Notebook: a 63-residue minibinder against a Chloroflexota NADH:ubiquinone oxidoreductase 30 kDa subunit domain

Target, the 30 kDa subunit domain-containing protein: MAEQEENQEPASPPAESSETPAAAAHAEPNPPADPLEALTPAGRELLDDFLDVLKEFDPQAGALDDIPQVSIDKKHTLDACRLMKDDPRVGAQMLLCLSCVDYTEYFQMVYVLQSLRPERTLVLRTDIPYSDATIPSVTSVWRAADWYEREAHDLFGVSFDGHPDLSPLLLYEGFEGYPGRKEFPFNEYQEF
Starting minibinder: MSLKEKAREPFREDLEEAKKSKSNEGERRIISRIKRKIIKNPGKREIYFEVLIEIISEIRKSK

The predicted pose of the binder on its target:
Amino acid sequence: MAEQEENQEPASPPAESSETPAAAAHAEPNPPADPLEALTPAGRELLDDFLDVLKEFDPQAGALDDIPQVSIDKKHTLDACRLMKDDPRVGAQMLLCLSCVDYTEYFQMVYVLQSLRPERTLVLRTDIPYSDATIPSVTSVWRAADWYEREAHDLFGVSFDGHPDLSPLLLYEGFEGYPGRKEFPFNEYQEF
Amino acid sequence: MSLKEKAREPFREDLEEAKKSKSNEGERRIISRIKRKIIKNPGKREIYFEVLIEIISEIRKSK
Repeated sequence: MAEQEENQEPASPPAESSETPAAAAHAEPNPPADPLEALTPAGRELLDDFLDVLKEFDPQAGALDDIPQVSIDKKHTLDACRLMKDDPRVGAQMLLCLSCVDYTEYFQMVYVLQSLRPERTLVLRTDIPYSDATIPSVTSVWRAADWYEREAHDLFGVSFDGHPDLSPLLLYEGFEGYPGRKEFPFNEYQEF
Repeated sequence: MSLKEKAREPFREDLEEAKKSKSNEGERRIISRIKRKIIKNPGKREIYFEVLIEIISEIRKSK
């Protein structure tokens, strides 16, 4: 009886069992791969142009799959958007979506853009502190921003400097609170 | 299956329809649905936002 357990229990093959020698422990998933490694050569070329066009704004590189992303300080938003649309290396002719995300102590504004040549998606991101929930409007760059900025204002309370009309879009008149915020008490409302 | 793949599954049929459509109606509907998920699921907001960006990109690549 004891002979069987001793002979069968040795974790001699560490690479094949739950026993994990230090070397086999490195078979765990590596830390998330550098997001930039997911970019194809064409995606990387667009990212490089994106960064160069925005170089005066201290851009931070990123990616989501083969979609280049850049982050900048919110004070540069309008100038950056103008450059992205006007410079043919980026050529961001269309704003496909603008959305606000609540990260608890700050919002992030996310601009999903379409370059025409190549026909590729790219993303601009910027953080907005709760304590200063304002950002320049980009309605002067893309008319599509008008509706999206009104939506973000309604849902999150972000103000858009220079927006021609931030009257409520999605919420009924007199609605209290910002249903896009993390702390919004959905359970206390019967309608949204 | 990853959390992102699970978050994406409810939109799969609508995504294929939006890729085939000449109008942007399907795309706008998917965007609206995903934004509602972002608002109502605070613990999964980053995942749903990634799905939003990916779906928009896929629709545009198909056209």

The target belongs to a family found in respiratory complex I, which passes electrons from NADH to a quinone. Everything below about structure or binding was computed; none of it was measured.

The site was mostly a face of target strands, with Leu64, Ile67, Leu96, Cys97, Val101, Val110, Val112 and Val123 giving it a greasy character. Polar and charged target groups lay among and around them: Asp65, Ser99, Asp102, Tyr103, Thr121, Arg125, Glu151 and Lys182. Two binder helices covered this face. On helix 2, Ile31 sat against the target's Cys97, Lys35 reached Leu98, Ser99 and Glu151, and Ile39 met Gly180 and Phe186. On helix 3, Arg45, Glu46, Phe49, Glu50, Ile53, Glu54, Ile56, Ser57 and Arg60 ran along the strands. Each round tested a swap on the incumbent, the best design so far.

Round 1. The swap was K35Q, on helix 2 of the binder. Lys35 hydrogen-bonded to the backbone of the target's Leu98, lay against Ser99 and Glu151, and formed a salt bridge with Glu151. Predicted affinity fell, and the incumbent stayed. The model could not place Gln35 with confidence, so its contacts are unknown. Glutamine is polar but uncharged, so the loss of the ion pair with Glu151 probably contributed.

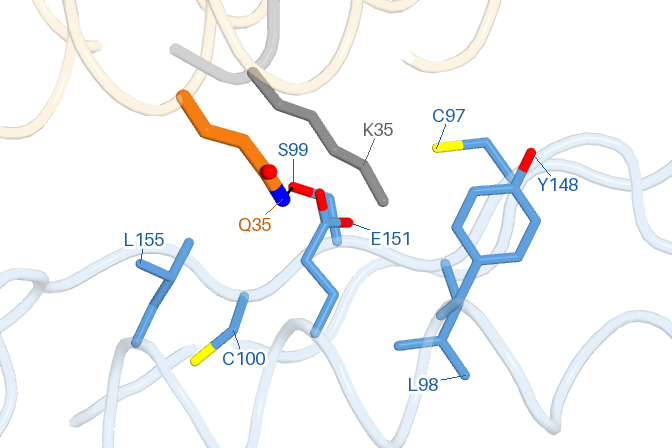
Close-up of K35Q, with the old side chain in gray, the new one in orange and the target's residues in blue, among them Leu98, Ser99 and Glu151. In every panel, a dashed line is a polar contact in that particular model; only those that persist from model to model count as bonds in the text.

Round 2. The swap was F49A, on helix 3. Phe49 had its ring against the target's Ser99, Val101 and Val110. Predicted binding was far stronger, and the Ala49 design became the incumbent. Ala49 only grazed the target's Tyr103, the binder's pose shifted, and Ile39 lost its contact with the target's Phe186. The contacts alone do not explain a gain from removing so much greasy surface; one inference is that the large ring had fitted poorly and its removal let the binder settle differently.

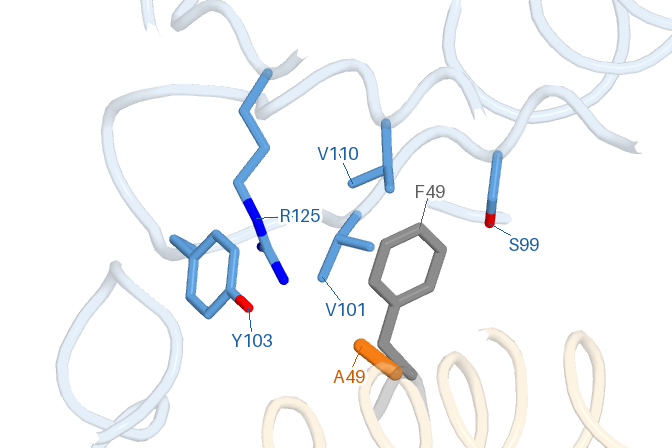
Close-up of F49A, with the target's Ser99, Val101, Tyr103, Val110 and Arg125.

Round 3. The swap was K44R, in the loop between helices 2 and 3. Lys44 had made no steady contact with the target, and the exchange kept its positive charge. The model expected a large improvement, so Arg44 was carried forward beside Ala49. Arg44 made no steady contact either, though the pose shifted again. Nothing at the position itself accounts for the gain, and its cause stays open.

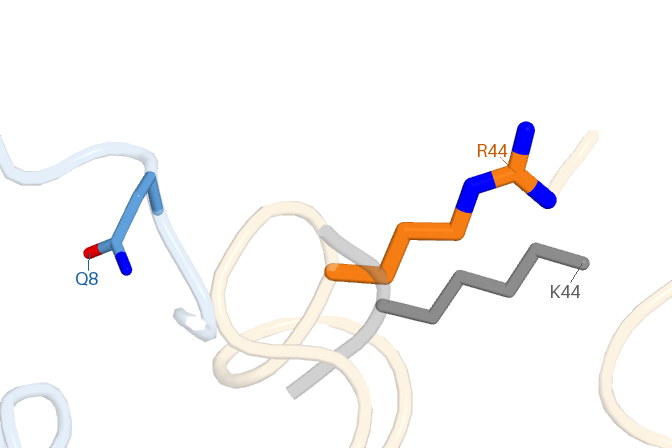
Close-up of K44R, with the target's Gln8.

Round 4. The swap was K35A, back on helix 2. In the incumbent, Lys35 still hydrogen-bonded to the backbone of the target's Leu98, touched Ser99 and paired with Glu151. Predicted affinity fell sharply, and the incumbent was kept. No reliable placement emerged for Ala35. Its short, uncharged side chain cannot form a salt bridge with Glu151, which is a likely part of the loss.

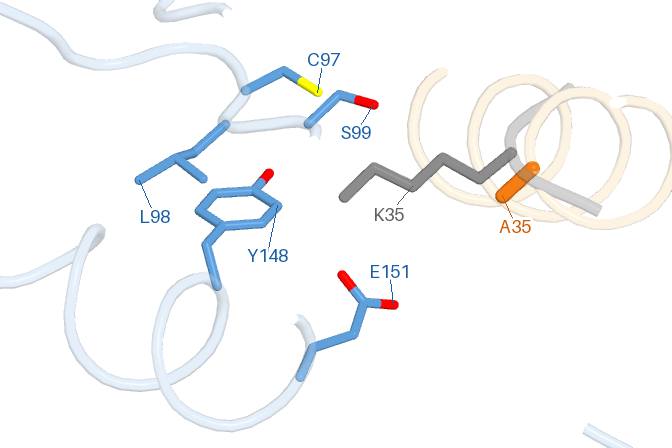
Close-up of K35A, the variant laid onto the earlier design's pose, with the target's Cys97, Leu98, Ser99, Tyr148 and Glu151.

Round 5. The swap was R45L, at the start of helix 3. Arg45 lay along the target's Val101, Asp102 and Tyr103 and hydrogen-bonded to the backbone of Asp102, although the target's Lys182, also positive, was close by. Predicted binding was far weaker, and Arg45 stayed. Leu45 still touched Val101 and Asp102, and Glu46 gained contact with Tyr103, but the pose shifted; Ile38 came away from Val101 and Ile39 from Phe156. Leucine's side chain cannot hydrogen-bond, so the lost link to Asp102 probably mattered more than easing the repulsion near Lys182.

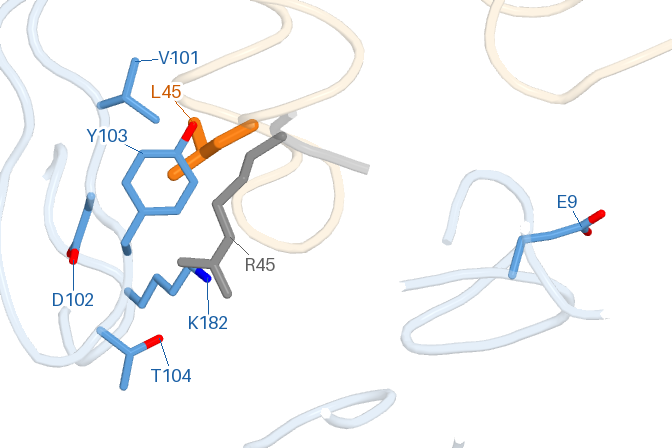
Close-up of R45L, with the target's Val101, Asp102, Tyr103, Thr104 and Lys182.

Round 6. The swap was R45H, at the same position and against the same Arg45 contacts. The model again put the variant far below the incumbent in expected affinity, and the design was left unchanged. His45 kept its contacts with the target's Val101 and Tyr103 but not the hydrogen bond to the backbone of Asp102. Histidine is polar but shorter than arginine, which may be why that link was lost.

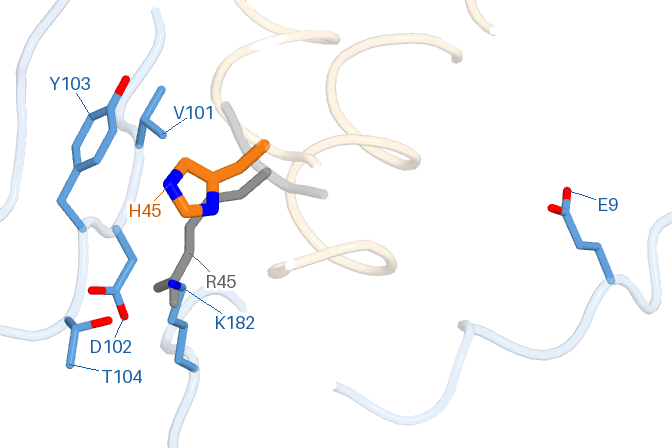
Close-up of R45H, with the target's Val101, Asp102, Tyr103, Thr104 and Lys182.

Round 7. The swap was A49D, on helix 3. Ala49 made only slight contact with the target's Val101. Predicted affinity rose, a plain gain, and Asp49 joined the incumbent. The new side chain formed a salt bridge with the target's Arg125. An acid facing a base is a natural match, and that pairing is the likeliest reason for the improvement.

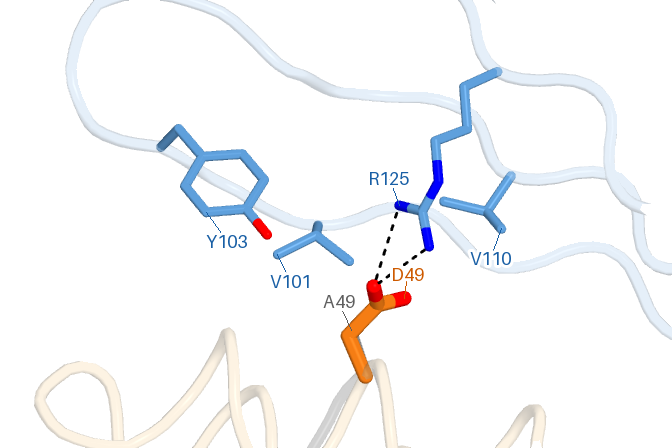
Close-up of A49D, with the target's Val101, Tyr103, Val110 and Arg125.

Round 8. The swap was R60V, near the end of helix 3. Arg60 lay against the target's Leu96. Predicted binding became much weaker, so Arg60 was retained. Val60 touched Leu96, Gln114 and Arg120, more target residues than before, while the pose shifted. The listed contacts therefore do not explain the loss.

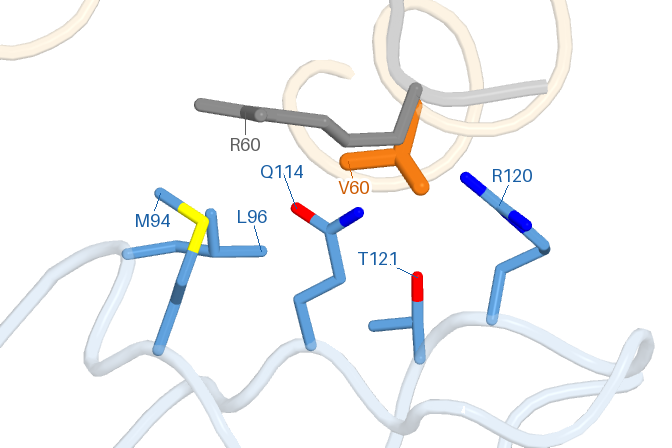
Close-up of R60V, with the target's Met94, Leu96, Gln114, Arg120 and Thr121.

Round 9. The swap was I39L, on helix 2. Ile39 sat against the target's Phe156 and Gly180. A large drop in predicted affinity followed, and the incumbent stood. Leu39 kept Gly180 but lost Phe156, and the pose shifted. Arg28 gained the target's Trp147 and Tyr148, and Ser32 a hydrogen bond to Glu151; in exchange, Ile38 and Arg45 left Val101, and Arg45 lost its hydrogen bond to the backbone of Asp102. Leucine is as greasy as isoleucine but differently branched, so a poorer fit is the likely trigger.

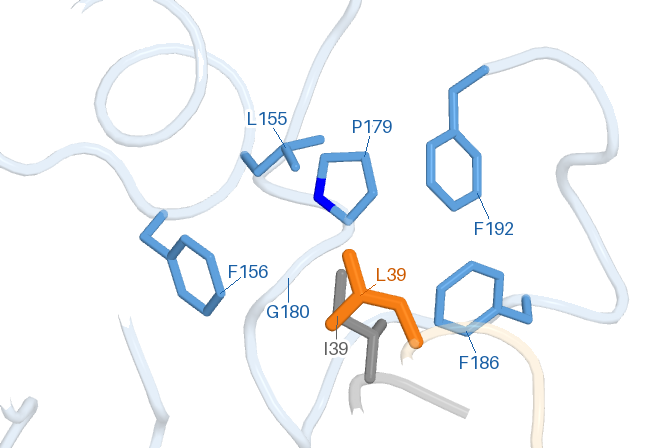
Close-up of I39L, with the target's Leu155, Phe156, Pro179, Gly180, Phe186 and Phe192.

Round 10. The swap was R60T, a second test of the position where Arg60 met the target's Leu96. Predicted affinity was essentially unchanged, and the incumbent kept its arginine. Thr60 touched Gln114 instead of Leu96, and the pose shifted. Threonine is close to valine in size but polar, which may suit the neighboring Gln114 better, though the contacts do not settle the point.

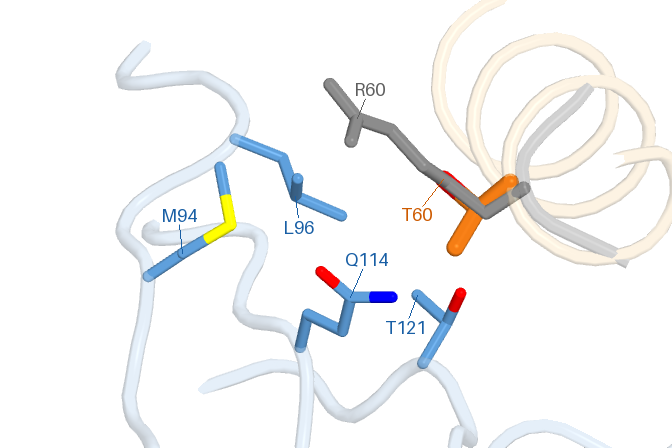
Close-up of R60T, with the target's Met94, Leu96, Gln114 and Thr121.

Round 11. The swap was E54Y, midway along helix 3. Glu54 lay against the target's Leu64 and Asp65, with its negative charge uncomfortably near that of Asp65. The variant was predicted to bind more weakly, and Glu54 remained. Tyr54 found no steady contact, and the pose shifted. Lys4 gained a salt bridge with Asp65, and Arg28 reached Trp147 and Tyr148, but Ile38 and Arg45 lost Val101, and Arg45 its hydrogen bond to the backbone of Asp102. Tyrosine's bulk may have forced the shift, at a cost greater than any relief from removing the like charge.

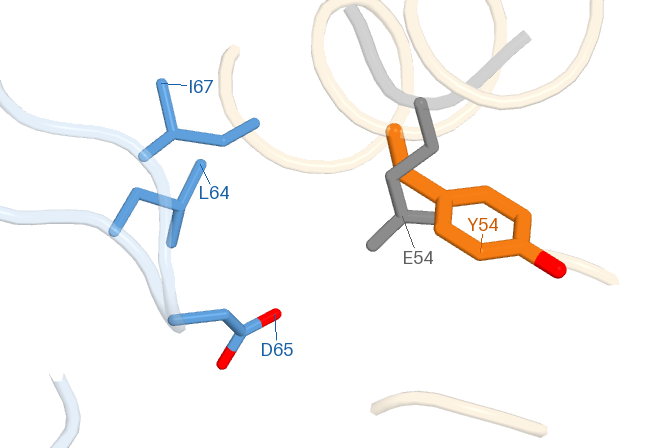
Close-up of E54Y, with the target's Leu64, Asp65 and Ile67.

Round 12. The swap was R45L once more, now with Asp49 in the design. Arg45 had the same contacts as before: Val101, Asp102 with its backbone hydrogen bond, and Tyr103, with Lys182 nearby. Predicted affinity dropped again, plainly this time rather than drastically, and Arg45 was kept. Leu45 touched Val101 and Lys182, and the pose shifted. Arg28 gained Tyr148, Ser32 a hydrogen bond to Glu151 and Ile39 Phe186, while Ile38 lost Val101, and Ile53 and Ser57 both lost Ile67. The missing hydrogen bond to Asp102 remained the simplest explanation.

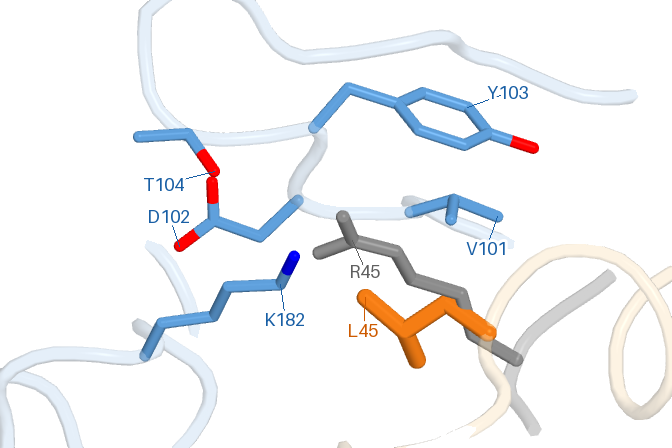
Close-up of R45L in the later design, with the target's Val101, Asp102, Tyr103, Thr104 and Lys182.

Round 13. The swap was R45Q, with the same Arg45 contacts at stake. The model saw no real difference in binding strength, and the incumbent was not replaced. Gln45 kept Val101, Tyr103 and the hydrogen bond to the backbone of Asp102. Glutamine has no charge, so this result suggests that the hydrogen bond counted for more here than the positive charge.

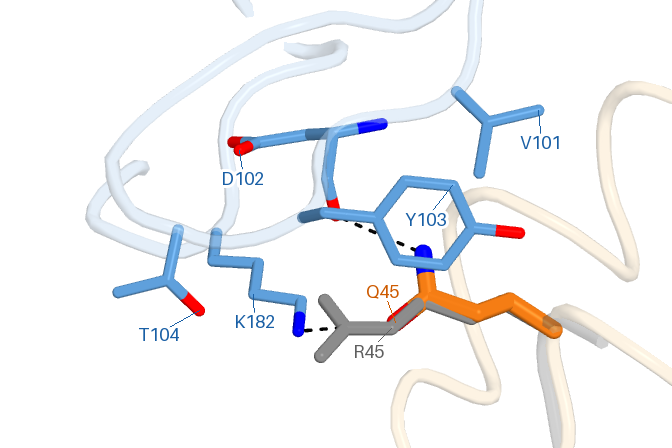
Close-up of R45Q, with the target's Val101, Asp102, Tyr103, Thr104 and Lys182.

Round 14. The swap was E46A, beside Arg45 on helix 3. Glu46 lay against the target's Tyr103. Predicted binding weakened greatly, and Glu46 stayed. Ala46 had only a glancing contact with Tyr103, and the pose shifted. The smaller side chain left less surface against the tyrosine ring, a probable part of the loss.

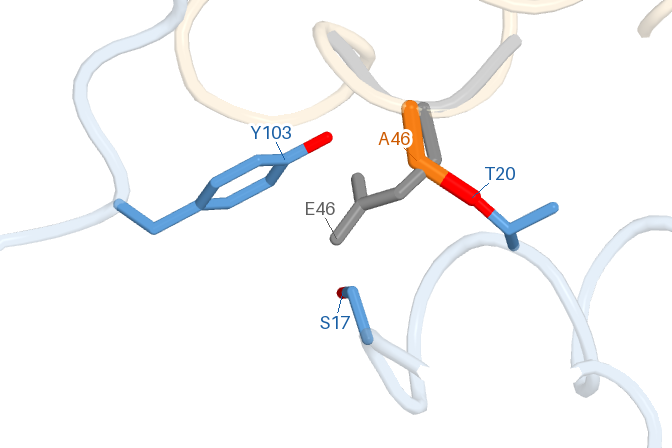
Close-up of E46A, with the target's Ser17, Thr20 and Tyr103.

Round 15. The swap was E50A, one turn along helix 3 from Glu46. Glu50 lay against the target's Leu64. Predicted affinity came out lower, and the incumbent held. Ala50 still touched Leu64, and after a shift in pose Lys37 gained a salt bridge with the target's Glu6. With a contact kept and another gained, the listed interactions do not explain the decline.

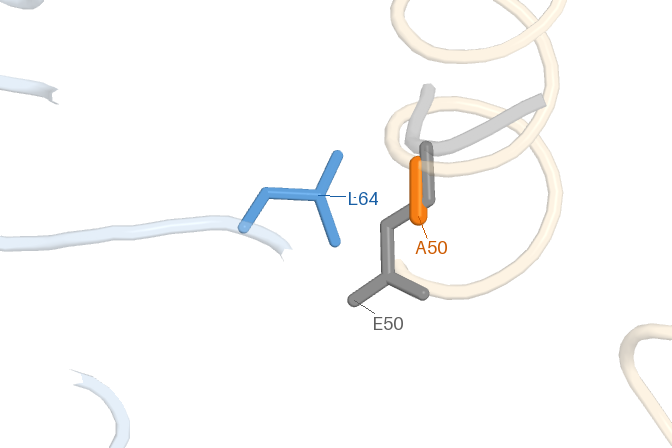
Close-up of E50A, with the target's Leu64.

Round 16. The swap was K35F, on helix 2. Lys35 still held the backbone of the target's Leu98, Ser99 and the salt bridge with Glu151. Expected affinity fell a long way, and Lys35 was retained. Phe35 had no placement the model could trust. An aromatic ring can offer neither a positive charge to Glu151 nor a hydrogen bond like lysine's, which probably explains much of the loss.

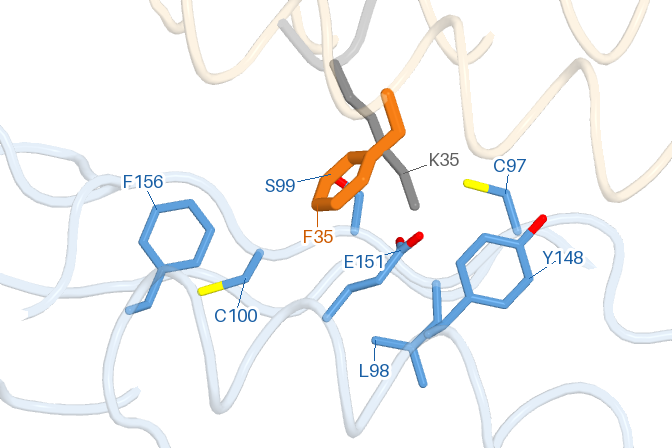
Close-up of K35F, with the target's Cys97, Leu98, Ser99, Cys100, Tyr148, Glu151 and Phe156.

Round 17. The swap was D49E, which kept the acid on helix 3 but lengthened it. Asp49 formed the salt bridge with the target's Arg125. Predicted binding was far weaker, so Asp49 stayed. Glu49 kept that salt bridge, added a hydrogen bond to Tyr103 and lay against Val110. Its contacts looked richer, so they do not explain the result; the longer side chain may simply have been too large for the space.

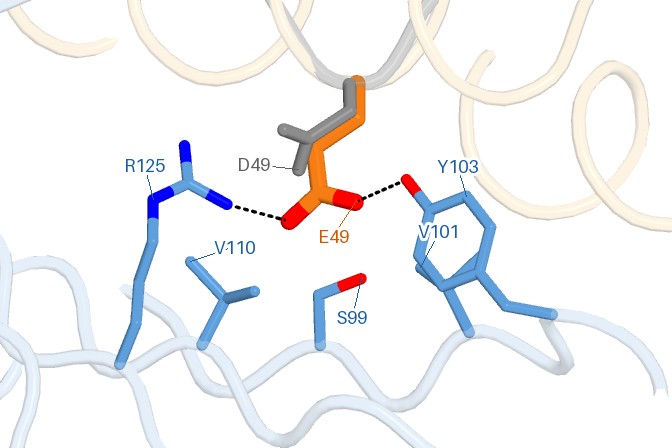
Close-up of D49E, with the target's Ser99, Val101, Tyr103, Val110 and Arg125.

The best design overall was therefore the incumbent from round 7, which differs from the start by K44R and F49D. Its predicted affinity was far above the starting design's, and its interface was modelled with confidence.

Final minibinder: MSLKEKAREPFREDLEEAKKSKSNEGERRIISRIKRKIIKNPGRREIYDEVLIEIISEIRKSK

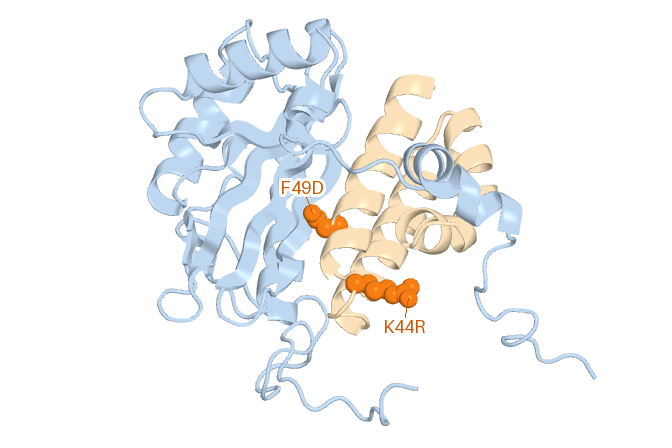
The whole final complex, with the target in pale blue, the binder in pale orange and the side chains that differ from the start as orange spheres.

What this target wants from a binder, as far as the predictions go, is a greasy core framed by well-placed polar groups. Ile31, Ile38, Ile39, Ile53 and Ile56 supply that core against the target's strands and Phe156. Only Ile39 was tested, and there even leucine was disfavored.

At position 35 the predictions favor lysine, which pairs with the target's Glu151 and reaches the backbone of Leu98; glutamine, alanine and phenylalanine all fared worse. Position 45 needs a side chain that can hydrogen-bond to the backbone of Asp102. Arginine and glutamine did so and came out level, while leucine and histidine lost the bond and ranked lower. Position 49 favors a short acid facing Arg125: aspartate improved on alanine, alanine on phenylalanine, and glutamate lost ground despite keeping the salt bridge.

Glutamate is favored at 46, against Tyr103, and at 50, near Leu64, over the alanine tried at each. It is also favored over tyrosine at 54, even with Asp65 close by. Position 60 tolerates arginine or threonine but not valine, for reasons the contacts leave unclear. Arginine at 44 is favored over lysine, also without a visible cause.

The things to avoid, on this evidence, are bulk at position 49, loss of the charge at 35, and swaps that cost the hydrogen bond to Asp102. A longer list of contacts was no guarantee of stronger predicted binding.